A protein surface that mixes hydrophobic side chains with acidic ones poses a double problem: a binder has to cover the greasy parts without stranding the charges away from water. The site here, a mostly helical surface of an ArsR family transcriptional regulator from Bacillota, was of this kind.

Target sequence: MGNEHNALACGNFIEDSIDFDFYKALFDPVRSKILVYIASSGKKSVNEIAENFTQDRSVISRHLDLMSRYGIISKTKINRYVFYEVNSTFILDKFEETTENLKRLLEITKSK

Starting binder, a minibinder of 67 residues: QKYPISPEQRELAERFRERFPDNEAAQELYKKFMATGDPAFYRAIKFYDENPNSPSGKFLLKLFANQ

This is the structural model for those sequences.
Amino acid sequence: MGNEHNALACGNFIEDSIDFDFYKALFDPVRSKILVYIASSGKKSVNEIAENFTQDRSVISRHLDLMSRYGIISKTKINRYVFYEVNSTFILDKFEETTENLKRLLEITKSK
Amino acid sequence: QKYPISPEQRELAERFRERFPDNEAAQELYKKFMATGDPAFYRAIKFYDENPNSPSGKFLLKLFANQ
Repeated sequence: MGNEHNALACGNFIEDSIDFDFYKALFDPVRSKILVYIASSGKKSVNEIAENFTQDRSVISRHLDLMSRYGIISKTKINRYVFYEVNSTFILDKFEETTENLKRLLEITKSK
Repeated sequence: QKYPISPEQRELAERFRERFPDNEAAQELYKKFMATGDPAFYRAIKFYDENPNSPSGKFLLKLFANQ
């Protein structure tokens, strides 16, 4: 009885504490390589990025759109040109937030 | 342009550099922090120093070292 209620409460806290959709968008083999490429190369268009990868331009564009949706990269449109830049501080914010929330979770489970 | 580096930040950054002497990404991150004083690089250093060998720590180290 109490274990079921504690597990439900713990599950709700975890869901509020870890942005699973963000991490799913971040942790992909192709997206991770794209991300490091942009980080080292600076602001880049989809064409410039795709030239350095074996995937089709449309596949690269979908990866970039997904990462942009979750704040991993910033999208800037100037006239008809679209450029992408890594939002490294936002990623760091998420990691720090998750770490702090997990520390609180450990404290809650200890106090029962 | 360059942000001031506090004594506390300098102490941690120097310990970090000495702690990971053979880690190329750690050495590069140290150099970038010391060249700019950017608090984002300091936060990345601190995160890796507190979470070495973790997948998240390794990911952040690689990301910031390449920026």

All structures were generated by a model, and the effects on binding were predicted by scoring those interfaces, with nothing measured. The binder faced the target with its third and fourth helices. Helix 3 lay by target L92, D93, F95 and E96, while helix 4 ran from target F27 and F95 toward L35, V36, S40 and S88. Each step mutated the parent sequence, meaning the best binder up to that point.

Step 1 was A40->G + R43->V + F64->L. In helix 3, A40 had grazed target T89 and L92, and R43 had packed against target L92 while forming salt bridges to D93 and E96. In helix 4, F64 had rested on target S88 and L92. The variant ranked far worse, and the model could not place it reliably. All three side chains near target L92 had shrunk and a charge was gone, so no single cause could be assigned.

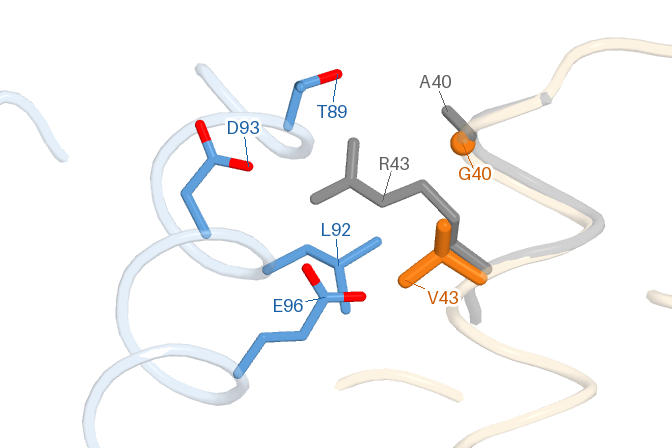
R43->V and A40->G overlaid on the parent's pose near target T89, L92, D93 and E96, with old side chains gray, new ones orange and target residues blue. Each close-up shows one of several predicted models, with close polar atoms joined by dashes; some don't hold up in repeat predictions, and the text doesn't count them.

Step 2, F59->E + F64->Y + Q67->Y, altered helix 4 and the tail beyond it. F59 had lain against target L26, F27, L35 and F95, F64 against target S88 and L92, and Q67 had touched target A39 and hydrogen-bonded to S88. Predicted binding was much weaker, with no dependable pose. A carboxylate among hydrophobic residues was a plausible cost, though either tyrosine may have contributed.

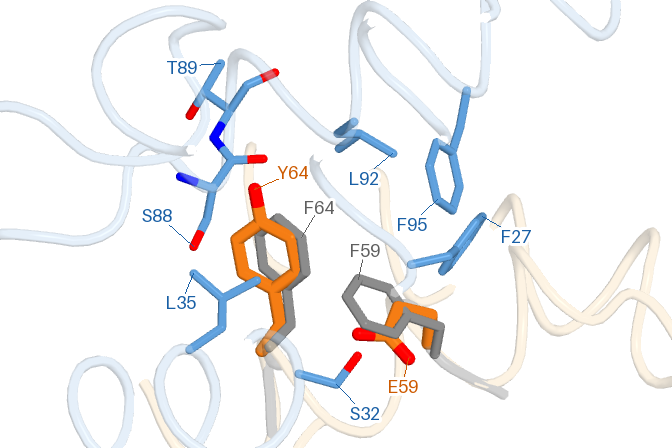
F59->E and F64->Y overlaid on the parent's pose, with target F27, L35, S88, L92 and F95.

Step 3 made one mutation, A44->P, where the helix 3 alanine had only brushed target L92. It ranked worse. The proline and binder F47 both now packed on target L92, but binder K62 lost target V36 and binder L63 lost target S88. Proline cannot donate a backbone hydrogen bond, and it may have disturbed the helix enough to shift the interface.

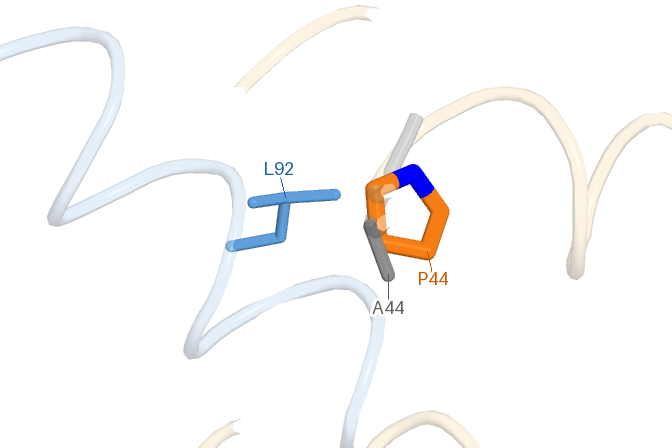
A44->P beside target L92.

Step 4 combined A44->S + F59->Y + Q67->L, replacing the light touch on target L92, the ring against target F27 and its neighbours, and the hydrogen bond to target S88. The result was far inferior by the score, and its position on the target was uncertain. Leucine could not supply that side-chain bond and tyrosine brought a hydroxyl to a greasy patch, but these effects were not separated.

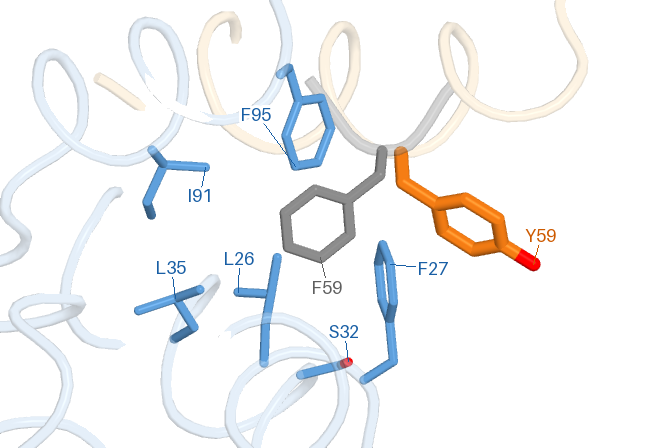
F59->Y overlaid on the parent's pose among target L26, F27, L35, I91 and F95.

In step 5, R43->A + S56->N + L63->Y, the arginine had paired with target D93 and E96. On helix 4, S56 had met target F95, and L63 had nestled against target L35, S88 and I91. The predicted effect was strongly negative, and no convincing complex emerged. Lost charge pairing or crowding by the tyrosine could each have been responsible.

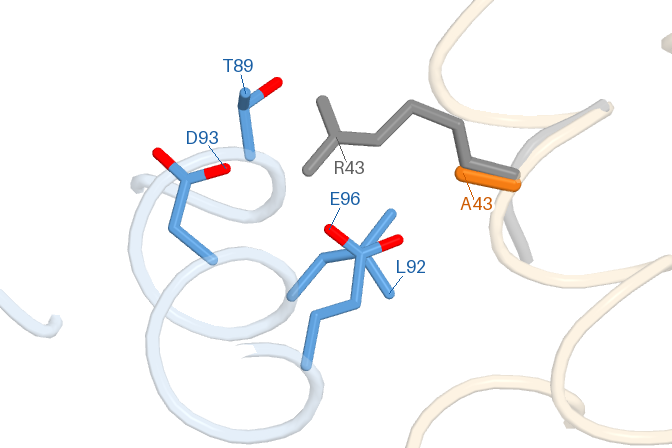
R43->A overlaid on the parent's pose, facing target L92, D93 and E96.

Step 6 was R43->A + S56->I + N66->Q. Besides the arginine, it changed the serine on target F95 and a helix 4 asparagine that had touched target S40. This variant ranked much worse and also lacked a reliable pose. Its shared mutation with step 5 cast suspicion on the alanine without isolating it.

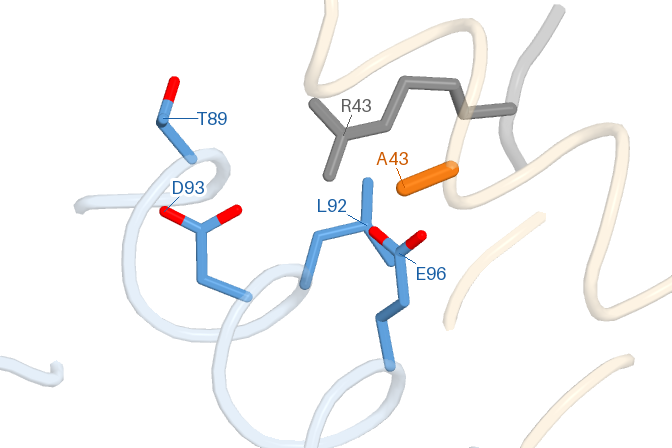
R43->A near target T89, L92, D93 and E96.

Step 7, R43->Q + F47->W + N66->M, changed the residues facing target D93 and S40, along with F47 of helix 3, which had packed on target F95 and E96. Predicted binding was far weaker, and the docking was unresolved. Glutamine offered length without charge and tryptophan needed more room, either of which might have mattered.

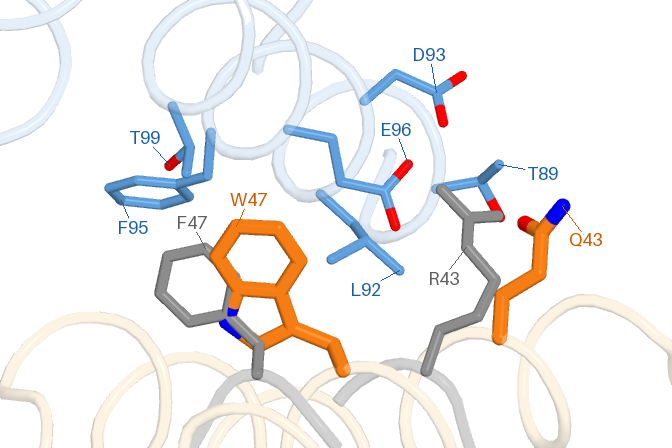
F47->W and R43->Q with target L92, D93, F95, E96 and T99.

Step 8 made R43->N alone, at the residue spanning target L92, D93 and E96. It was greatly inferior by the score, with no trustworthy pose. Changing this arginine was therefore sufficient to upset the modelled complex. Short, neutral asparagine presumably could neither lie along the leucine nor pair with the acids.

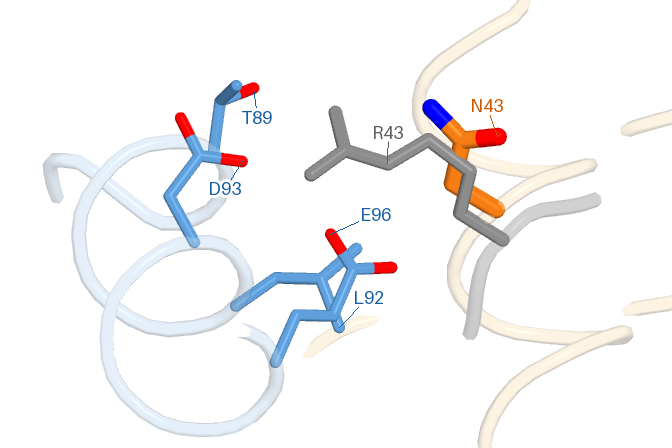
R43->N beside target L92, D93 and E96.

Step 9, L63->V, shortened the leucine that had sat on target L35, S88 and I91. The predicted effect was large and negative. Valine only skimmed target L35, A39, V86 and S88, although binder F47 gained contact with target L92. This hollow apparently needed leucine's reach, and valine's branching next to the backbone also suits a helix less well.

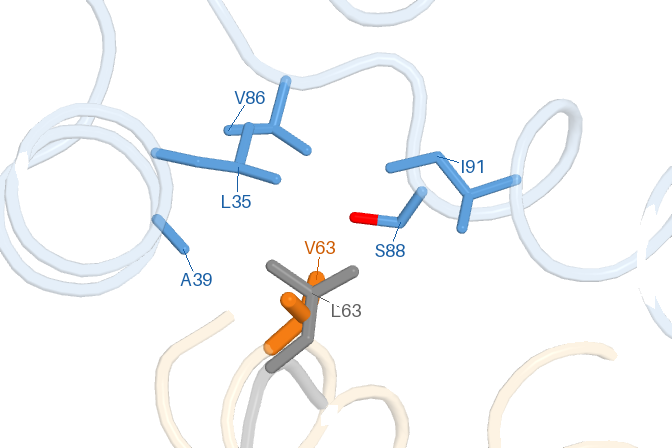
L63->V among target L35, A39, V86, S88 and I91.

Step 10 put R43->H at the position that had bridged to target D93 and E96. The variant ranked far worse and could not be docked with confidence. Histidine is shorter than arginine and mostly uncharged at neutral pH, so it probably could not sustain those interactions.

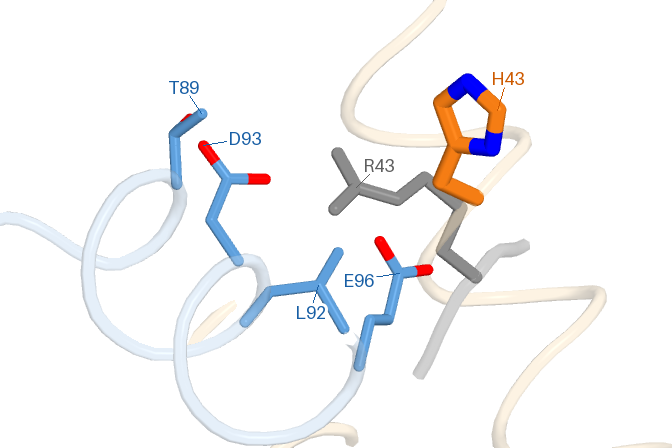
R43->H facing target L92, D93 and E96.

Step 11, R43->E, reversed the charge beside the same acidic target residues. Predicted binding was much weaker, again without a settled pose. Repulsion was likely, but neutral replacements had also fared badly, so the simpler inference was that arginine's combination of length and positive charge had been lost.

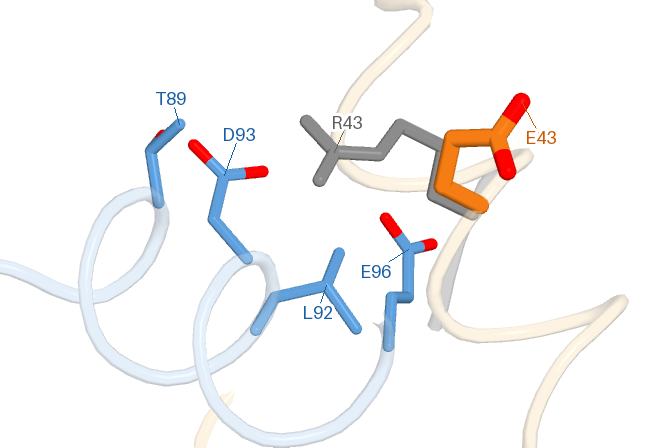
R43->E next to target L92, D93 and E96.

Step 12 was K46->R + S56->Q + F59->T. K46, in helix 3, had made no consistent target contact, S56 had touched target F95, and F59 had covered target L26, F27, L35 and F95. The variant was superior by the score and became the parent sequence. R46 formed a salt bridge with target E96, Q56 packed on target F27 and F95, and T59 only grazed that pair. Binder P55 gained target F27, while binder L63 lost target S88. The longer glutamine and the new charge pair may have outweighed the missing ring, though no mutation could be credited individually.

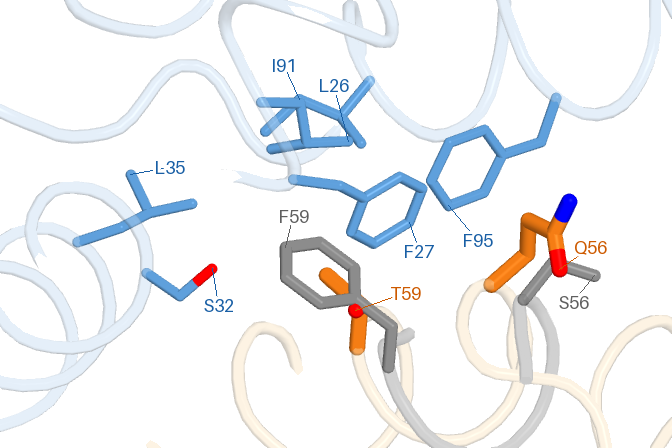
F59->T and S56->Q with target L26, F27, L35 and F95.

Step 13 applied F47->M to this parent, in which the phenylalanine packed on target F95. It ranked much worse, and no stable placement was found. Methionine is also hydrophobic, which suggested that the flat, rigid ring mattered, whether for meeting the target or for supporting the binder's own fold.

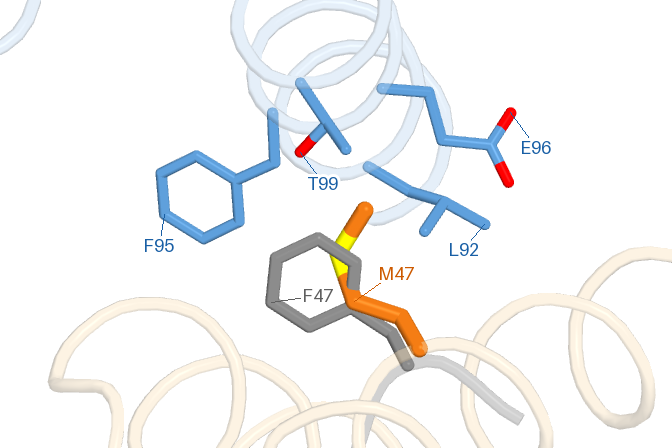
F47->M near target L92, F95, E96 and T99.

Step 14, F47->I + Q56->V + N66->F, replaced residues that had touched target F95, target F27 and F95, and target S40, respectively. The predicted effect was heavily negative, leaving the pose in doubt. Removing the ring at binder position 47 might have sufficed, given step 13, but the other mutations remained possible causes.

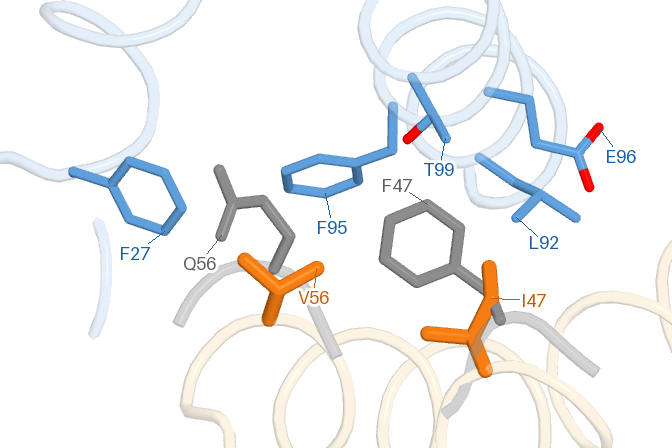
Q56->V and F47->I with target F27, L92, F95 and E96.

Step 15 returned to A44->P in the current parent, where alanine still just reached target L92. The variant was far inferior by the score. Proline touched that leucine only lightly, and binder F47 gained packing on it. The contacts did not explain so large a drop, but helix strain would fit both proline results.

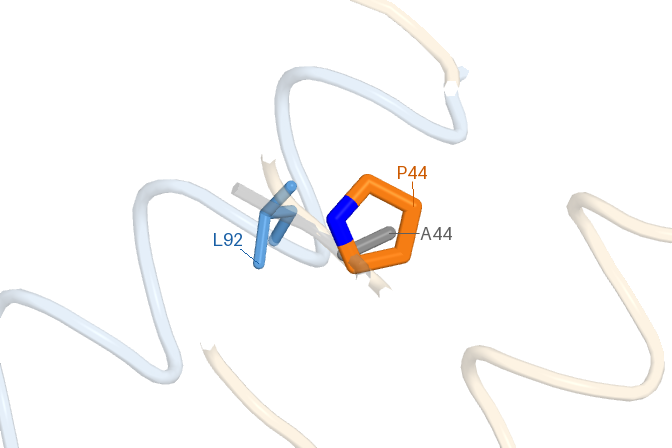
A44->P next to target L92.

Step 16, F64->I, exchanged the ring lying on target S88 and L92 for a branched aliphatic chain. Predicted binding was far weaker. Isoleucine kept target S88 but no longer packed on L92, and neighbouring binder L63 lost target I91. The smaller side chain seemed unable to span the same surface, loosening the adjacent packing too.

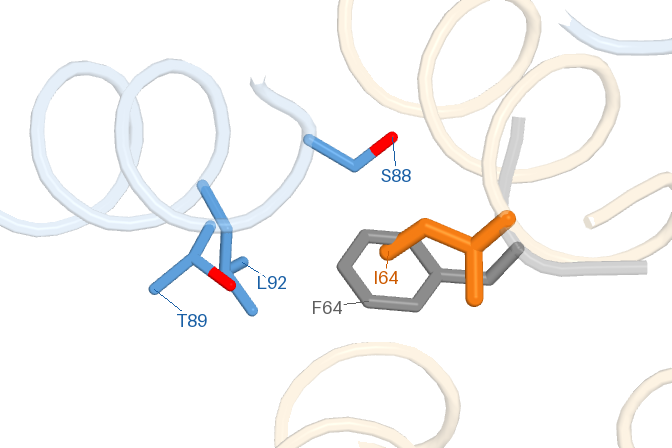
F64->I beside target S88, T89 and L92.

Step 17 made K62->I in helix 4, where lysine had leaned on target V36. The predicted effect was positive, and the mutation entered the parent sequence. Isoleucine held the same contact, while binder T59 now packed on target F95 and binder L63 regained target S88. A nonpolar partner probably suited the valine better than a flexible, charged one, letting the helix sit closer.

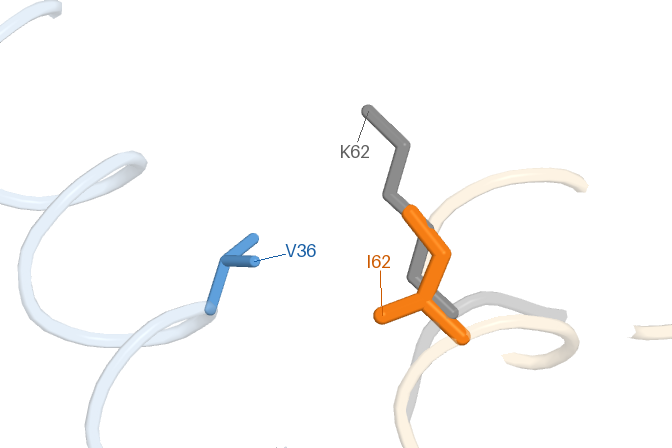
K62->I against target V36.

Step 18, N53->D, changed a binder loop residue with no persistent target contact. It ranked about the same, and the parent was retained. Aspartate made no lasting contact either, so the added charge presumably had little to act on.

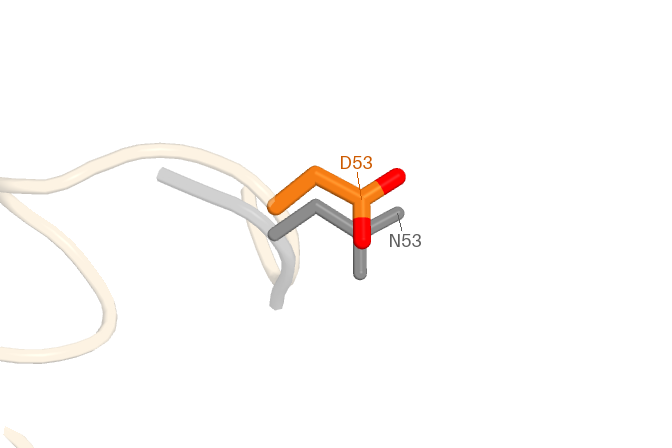
N53->D, with no target residue near enough to be drawn.

The best design overall came from step 17. It carried K46->R + S56->Q + F59->T + K62->I, had a confidently modelled interface, and ranked far better than the start.

Final sequence: QKYPISPEQRELAERFRERFPDNEAAQELYKKFMATGDPAFYRAIRFYDENPNSPQGKTLLILFANQ

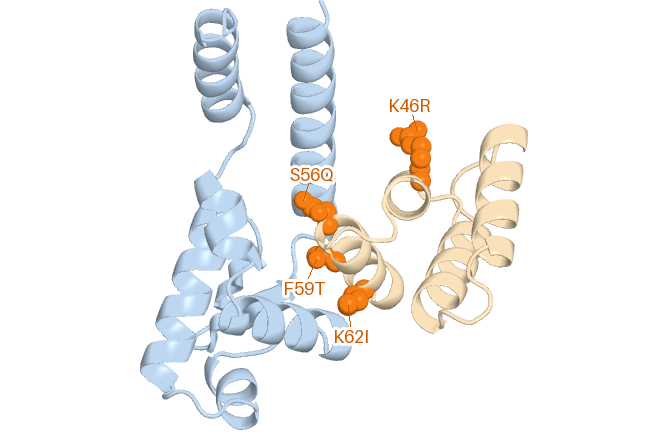
The final complex, with the target pale blue, the binder pale orange and side chains that differ from the start as orange spheres.

Against this target, the predictions favored a hydrophobic core with a well-placed positive charge beside it. Binder position 43 called for arginine, lying along target L92 and pairing with D93 and E96. Phenylalanine was preferred at binder 47, against target F95, and at 64, across target S88 and L92. Leucine at binder 63 fitted among target L35, V86, S88 and I91, and nonpolar isoleucine at 62 suited target V36. Binder L60, never varied, packed on target L92 and F95, while binder N66 and Q67 met the target's A39, S40 and S88.

Binder Q56 and T59, alongside P55, covered target F27 and F95, but were supported only as a set with R46, whose salt bridge was not among the final design's steady contacts. The predictions argued against shorter, neutral or acidic residues at binder 43, proline at 44, valine at 63, and aliphatic substitutes for the rings at 47 and 64.